A binder for this ankyrin from Bacteroidota had to satisfy a chemically mixed surface. Exposed tyrosines and small hydrophobic patches on the target's helices offered something to bury, but they lay among amides, hydroxyls and acids that are costly to strip of water without a hydrogen bond in return. All the structures and outcomes described here were computed, and none was measured in an experiment.

The target sequence: MEESRLTRIELLAGDGHLEELMKLFESGYSQLELDVALENAIAYSQIKTAEYLLSLGANIANHNYQGAYYAVYHNEGLEGLKFAITNGVDINVNNGMLLNTSIVTGTNTKSVELVKWLLDNGANPRLLTKESLKLIDDFGTSELKSLIKNAT

The starting design, a 94-residue minibinder: DEFEHILKLMVALLYIIRAVKDFDEQYDKIKELVDELNEDPEFREFFDDITATRDDDDDDDTIVVVMRSPRGPTVFRIDKDGNMIVFNRRPRRR

The predicted pose of the binder on its target:
């Protein structure tokens, strides 16, 4: 498949090739290009690139906060998640979807890093779904189970 | 929406890889799930196709599930130890 301009922009943003992205944007860019680039920069914790894109007017809420969601279930998204929350994303957006997604990542990776950060920064554990609680019961590590028990 | 389906697939894969430890049986169950989803009109509304492939060459038993959508692929890579890594929004990601 031939690489489209939009696909190239997503790749550059997600891989943190800021100077190359800046060169591509010298001839102009669309709002869609900014927003999609920001989503991928957040998803892969490319903070310098995300800051640049915000400075150009990228909308962090694009596609119902898709960048923040991807940051939560990728293995390297913690700094991108922090960036999104710091820049105004409601940590409890969409009825706690970030926290509930982090339970899936936490059980998959066996790491509490994302769950702990979210809880420490205002994610509401009352928004945990029955499905998330079952996943914790079925496959959660002792650390994850203890973390959720202490928060609820 | 698309995220809910990605998450549902991830959870379904997790339950299979945690319940079934034999690689051939694990792949058979994953292939069965993937085939079922490819025939599900509600799932196909959000995705072009889902594929499962296996590499059981020597000492690197790996299952790769690819969910393709107009926005690009989401890839689930499952190693022989049942570790799953998720990638998306990188069409050239391997």
């Amino acid at each position: 498949m031939e690489e489209s301009r939009l696909t190239r922009i997503e790749l550059l943003a997600g891989d943190g090739h800021l100077e190359e992205l800046m060169k591509l944007f010298e001839s102009g860019y669309s709002q869609l290009e900014l927003d999609v680039a920001l989503e991928n920069a957040i998803a892969y914790s490319q903070i310098k690139t995300a800051e640049y894109l915000l400075s150009l007017g990228a909308n962090i809420a694009n596609h119902n906060y898709q960048g923040a969601y991807y940051a939560v279930y990728h293995n390297e998204g913690l700094e991108g998640l922090k960036f999104a929350i710091t820049n105004g994303v409601d940590i409890n957006v969409n009825n706690g979807m970030l926290l509930n997604t982090s339970i899936v990542t936490g059980t998959n990776t066996k790491s509490v890093e994302l769950v702990k950060w979210l809880l420490d920064n205002g994610a509401n554990p009352r928004l945990l779904t029955k499905e998330s609680l079952k996943l914790i019961d079925d496959f959660g590590t002792s650390e994850l189970k203890s973390l959720i028990k202490n928060a609820t | 929406d698309e995220f809910e389906h990605i998450l549902k697939l991830m959870v379904a894969l997790l339950y299979i890889i945690r319940a079934v430890k034999d690689f051939d049986e694990q792949y058979d169950k994953i292939k069965e799930l993937v085939d079922e989803l490819n025939e599900d009109p509600e799932f196909r509304e959000f995705f072009d196709d889902i594929t499962a492939t296996r590499d059981d060459d020597d000492d690197d038993d790996t299952i790769v599930v690819v969910m393709r959508s107009p926005r690009g692929p989401t890839v689930f890579r499952i190693d022989k130890d049942g570790n799953m890594i998720v990638f998306n929004r990188r069409p050239r990601r391997r």

The binder's first helix lay along the target from Q66 and Y69, past V104 and N108, to F139. Its fourth strand crossed the target's Y73, and the tail beyond it reached toward the target's Y44 and an acidic patch. Each mutant was compared with the parent sequence, meaning the best design up to that point. Mutations always refer to the binder.

In the presence of G72S, predicted binding to the target was enhanced. The loop glycine had made no lasting contact, and the serine only grazed the target's Y70. So small a contact hardly explains the gain, though serine may also have restrained a flexible loop. G72S was carried forward.

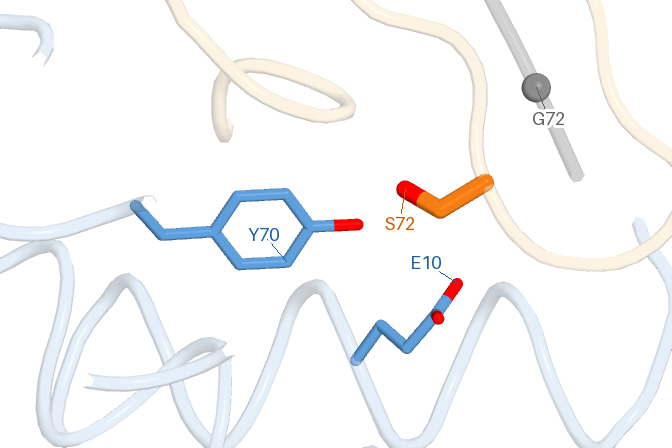
G72S near the target's E10 and Y70, with the old side chain in gray, the new one in orange and target residues in blue. In every panel, a dashed line is a polar contact in that particular model; a bond that most other predictions lack is treated as absent in the text.

For the V86L mutant, predicted affinity fell sharply relative to the parent sequence. Valine on the fourth strand had rested against the target's Y73, and leucine reached both Y73 and Y70. The added contact does not account for the loss. Leucine is longer and less inclined to form a strand, so it may have fitted poorly in this particular parent.

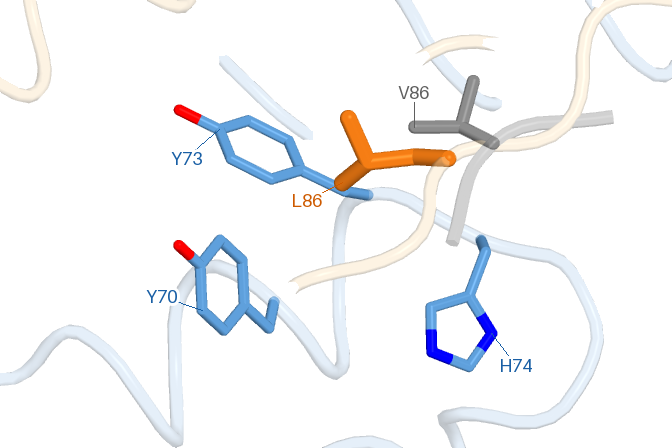
V86L beside the target's Y70, Y73 and H74.

The next mutation was L7E, and the modelled outcome was a steep decline in binding. Leucine in the first helix had covered the target's T101 and V104. Glutamate kept only V104, while the binder's M10 and L14 lost their contacts with the target's N108 and T107, respectively. A charge set against a hydrophobic side chain, with no hydrogen bond to compensate, was a likely cause.

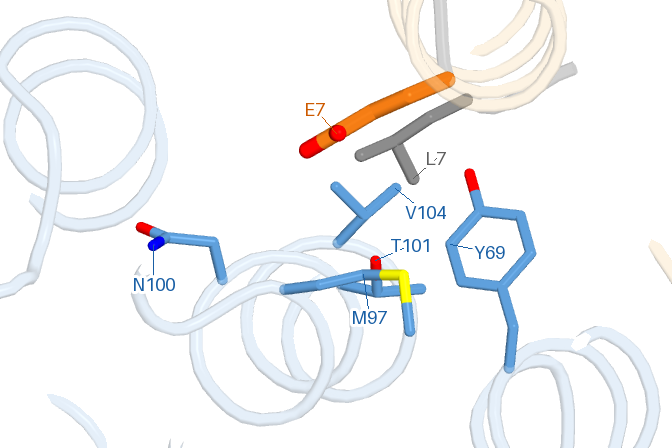
L7E among the target's Y69, M97, T101 and V104.

With S72N and R89H together, predicted binding appeared unaffected. Asparagine turned the loop's glancing contact with the target's Y70 into a hydrogen bond. In the tail, arginine had lain against the target's T7, whereas histidine hydrogen-bonded to its E10. These bonds may have been worth little more than the bonds to water they replaced, and the parent was retained.

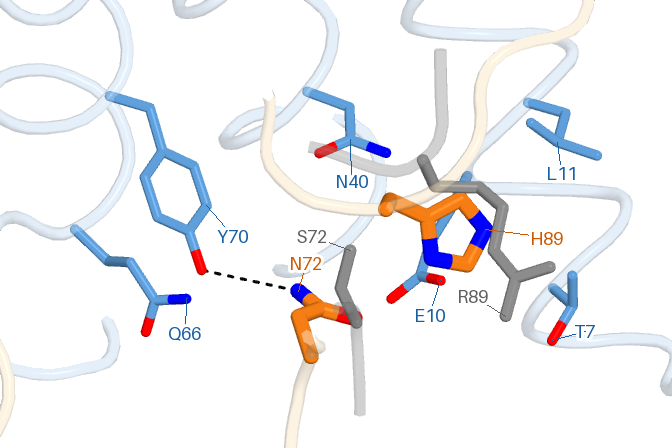
S72N and R89H with the target's T7, E10, N40 and Y70.

For P91A, computed affinity stayed about level. The tail proline had just brushed the target's L11, and alanine settled against its Y44 instead. The binder's F3 also gained contacts with the target's Y70 and Y73, but the rearrangement brought no clear advantage and the mutation was not kept.

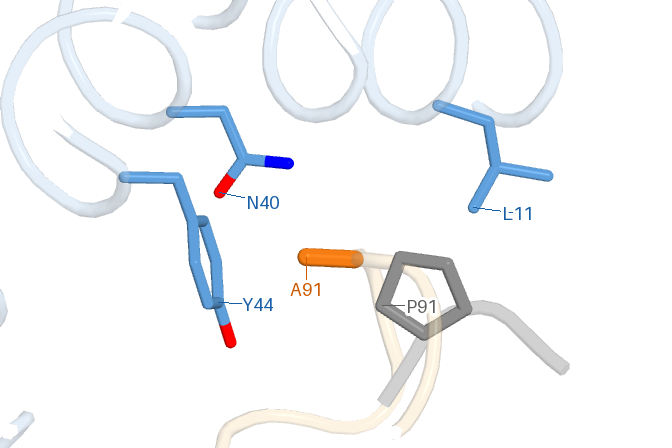
P91A near the target's L11, N40 and Y44, with the old binder laid onto the new pose.

E2K, L7D and V11I were then introduced into the first helix, and predicted binding improved. Lysine formed a hydrogen bond with the target's Q66, which glutamate had scarcely reached. Aspartate gave up leucine's contact with the target's V104 but hydrogen-bonded to Y69 and T101. Isoleucine kept valine's hold on the target's V104 and extended to L135.

The contrast with L7E is instructive: aspartate carries the same charge on a shorter side chain, which may have placed it within reach of the hydroxyls and clear of the valine. No mutant isolated any of the three mutations, however, so the credit was shared, and all entered the parent sequence.

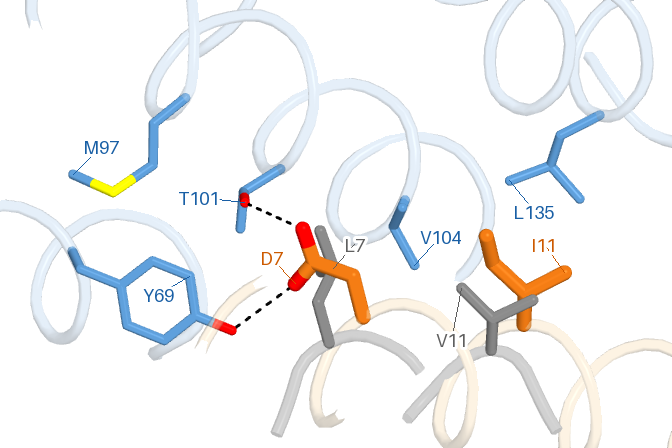
L7D and V11I against the target's Y69, T101, V104 and L135.

In the presence of L14A, modelled binding was greatly diminished. Leucine in the first helix had pressed against the target's N108, while alanine only skimmed N108 and F139. The binder's M84 also lost its backbone hydrogen bond to N108. Leucine's bulk probably helped seat the helix and the strand together around this asparagine.

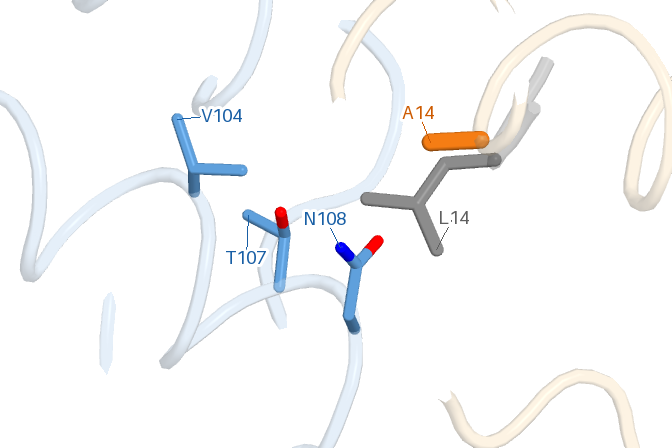
L14A facing the target's V104, T107 and N108.

For the mutant carrying K2F and R90N, predicted affinity was roughly unchanged. Phenylalanine could not reproduce lysine's hydrogen bond to the target's Q66. In the tail, asparagine lay against the target's L11 and Y44, where arginine had only brushed L11. Meanwhile the binder's R71 traded its salt bridge with the target's E10 for a hydrogen bond to Q66. Gains and losses may have cancelled, and the parent stayed.

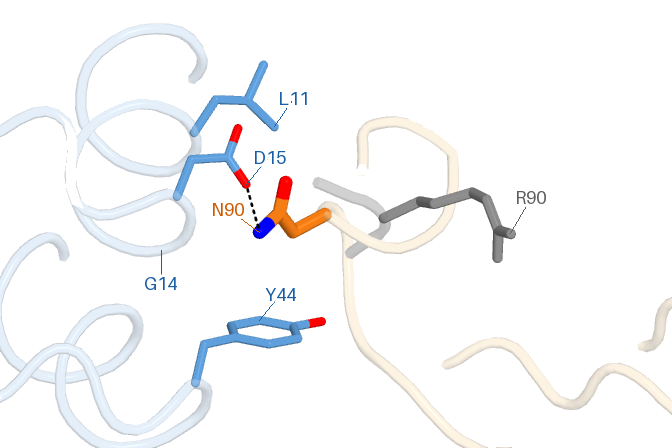
R90N near the target's L11, G14, D15 and Y44.

F3L and N88S were made together, and the computed result was a large drop in binding. Near the start of the helix, leucine retained phenylalanine's contacts with the target's Q66, Y69 and M97 but lost N64. At the base of the tail, serine still met the target's Y70 but lacked asparagine's hydrogen bonds to Y44 and H74. Both replacements were smaller, and either loss of reach could have been responsible.

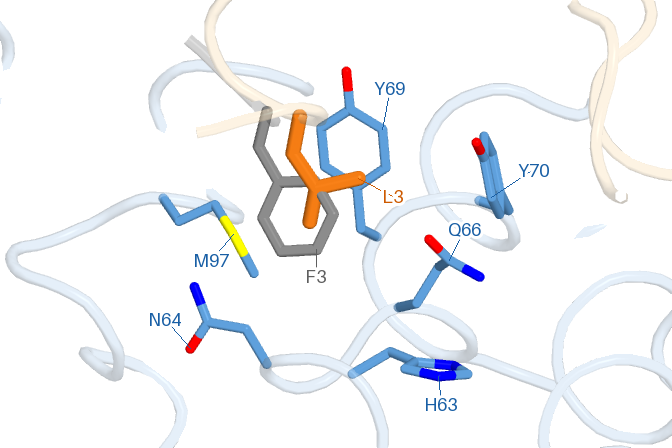
F3L among the target's N64, Q66, Y69 and M97.

With F3W, V86I and R94Q, predicted binding was diminished. Tryptophan stayed on the target's Y69 and M97 but, despite its size, lost phenylalanine's contacts with N64 and Q66. Isoleucine met the target's Y73 as valine had, and the terminal residue made no steady contact before or after. The contacts pointed toward position 3, although the mutations were not separated.

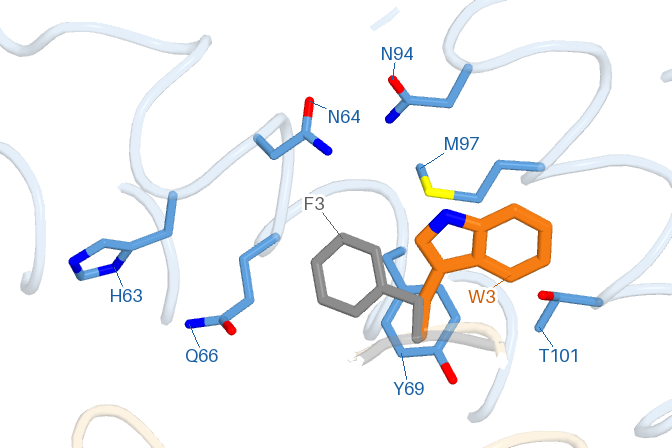
F3W beside the target's N64, Q66, Y69 and M97.

For the combination of F3V, R90V and P91H, modelled affinity fell. Valine at position 3 also held only the target's Y69 and M97. The tail gained contact, with V90 against the target's E10, N40 and Y44, and H91 against Y44. Every replacement of F3 had so far come with other mutations, but each lost the target's N64 and fared worse, suggesting that phenylalanine's shape suited this spot.

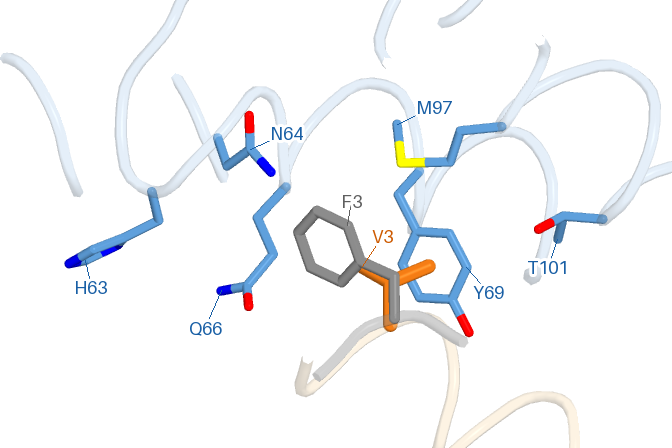
F3V with the target's N64, Q66, Y69 and M97.

The binder next received L14S, and its predicted binding declined severely. Serine made only a marginal contact with the target's N108, and the binder's neighbouring Y15 no longer rested on the target's D138. A hydroxyl might seem a natural partner for an asparagine, but as with alanine, the missing volume seemed to matter most.

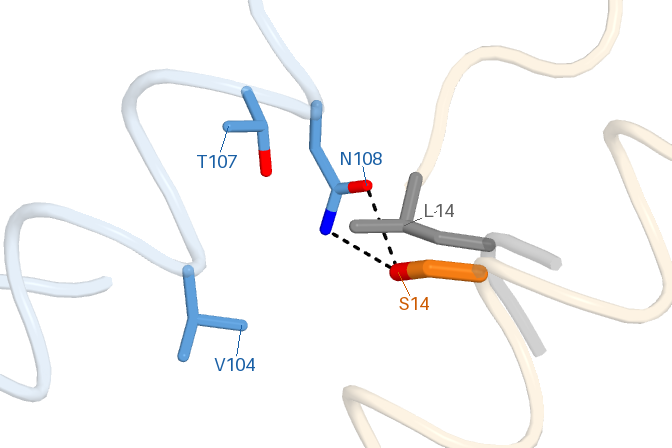
L14S facing the target's V104, T107 and N108.

In the presence of Y15D, computed binding was much weaker. Tyrosine in the first helix had spread across the target's L135, D138 and F139 and hydrogen-bonded to D138. Aspartate retained only F139. The mutation removed a broad aromatic surface and put a negative charge near the target's acid, both plausible reasons for the loss.

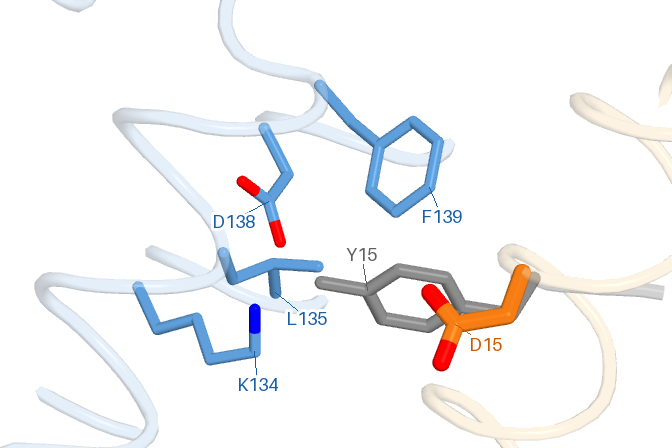
Y15D against the target's K134, L135, D138 and F139.

For P91K, predicted affinity held about level. Proline had no stable contact in this parent, whereas lysine lay on the target's Y44, and the binder's R90 gained a salt bridge to the target's E10. As with P91A, new contacts made little difference, perhaps because the tail was mobile. The mutation was not adopted.

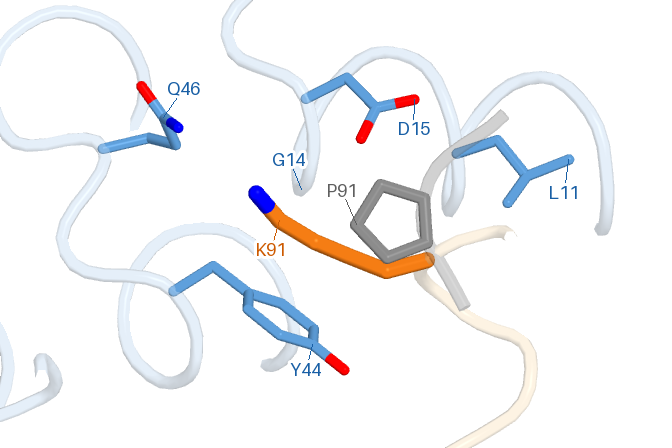
P91K near the target's L11, D15 and Y44.

I6T and L14G were paired in the first helix, and modelled binding dropped steeply. Threonine preserved isoleucine's contacts with the target's Y69 and Y73, but glycine left N108 almost untouched. Glycine also tends to destabilize helices. Given the alanine and serine results, losing L14 was probably enough to explain the decline, leaving the effect of I6T unknown.

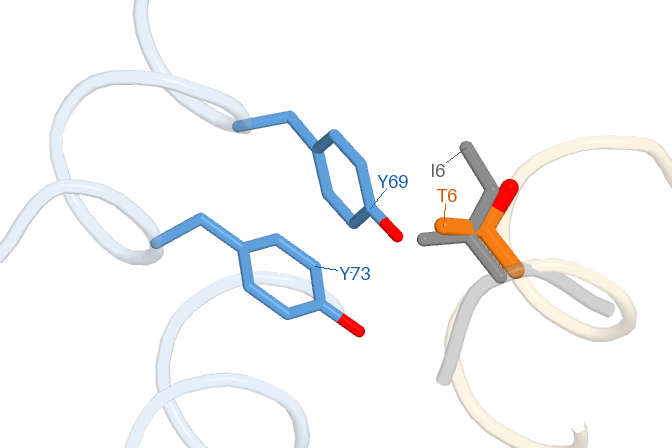
I6T beside the target's Y69 and Y73.

With T74P and F87S, predicted binding was enhanced. The loop threonine had made no persistent contact, and proline lightly touched the target's Y70 and Y73. On the fourth strand, phenylalanine had grazed the target's Y44 and H74, whereas S87 made a backbone hydrogen bond to Y73.

Nearby, the binder's S72 and V75 gained backbone hydrogen bonds to the target's Y70 and Y73, respectively, and its F76 came against Y73, although F3 lost its backbone bond to the target's Y69. A stiffer loop and the removal of a bulky ring may have let the strands settle closer. Both mutations were carried forward, their separate contributions unresolved.

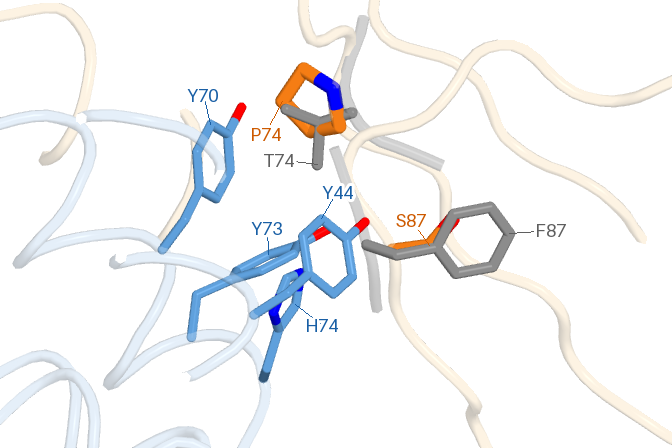
T74P and F87S around the target's Y44, Y70, Y73 and H74.

For the mutant with R71Y, V86L and P91G, computed affinity stayed near that of the parent, which was retained. In the loop, tyrosine lay against the target's L6 and H63, giving up arginine's hydrogen bond to T7 and salt bridge with E10. Leucine stayed on the target's Y73 and made a backbone hydrogen bond to H74, while position 91 remained out of contact. The binder's S72 and N88 gained hydrogen bonds to the target's N40. V86L had been very costly alone, so the changed parent or the accompanying mutations presumably accommodated or offset it.

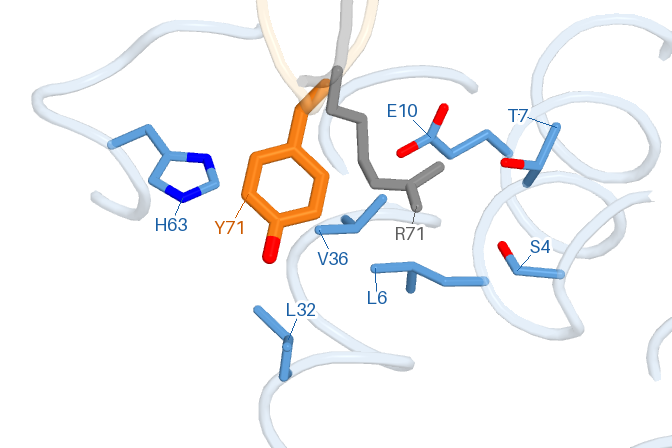
R71Y among the target's L6, T7, E10, V36 and H63.

The best design overall combined G72S, E2K, L7D, V11I, T74P and F87S. It was predicted to bind far better than the starting design, and its interface was modelled with confidence.

Its sequence: DKFEHIDKLMIALLYIIRAVKDFDEQYDKIKELVDELNEDPEFREFFDDITATRDDDDDDDTIVVVMRSPRSPPVFRIDKDGNMIVSNRRPRRR

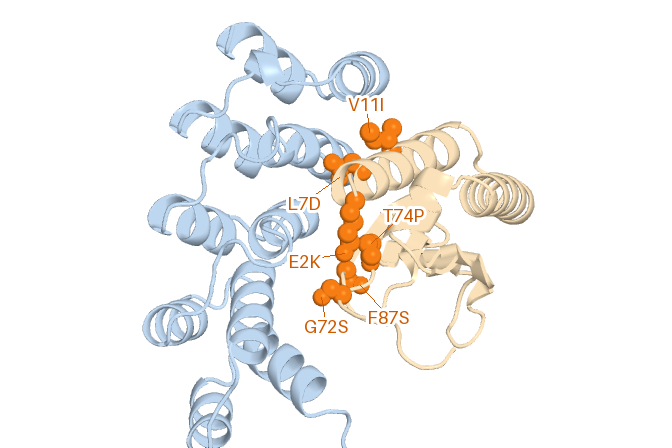
The final complex, with the target in pale blue, the binder in pale orange and the side chains that differ from the start as orange spheres.

For this target, the predictions favor a helix that presents substantial, well-matched side chains. The strongest evidence is for leucine at binder position 14, against the target's N108, and tyrosine at 15, across its L135, D138 and F139. Phenylalanine at 3 appears to suit the patch around the target's Y69 and M97. With less direct support, the models favor hydrophobic residues at 6, 10 and 11 to cover the target's Y73 and V104, and a short aspartate at 7 to meet the hydroxyls of its Y69 and T101.

Beyond the helix, they favor serine at 72, proline at 74 and serine at 87, a combination in which the binder's backbone bonded to the target's Y70 and Y73. Valine is the safer choice at 86, and asparagine at 88 has the reach to bond with the target's Y44 and H74. The things to avoid are a small residue at 14, an acid at 15 and glutamate at 7. Extra contacts from tail positions 89 to 91 brought no predicted benefit, so the models favor preserving the fit around the target's tyrosines and N108 over elaborating the tail.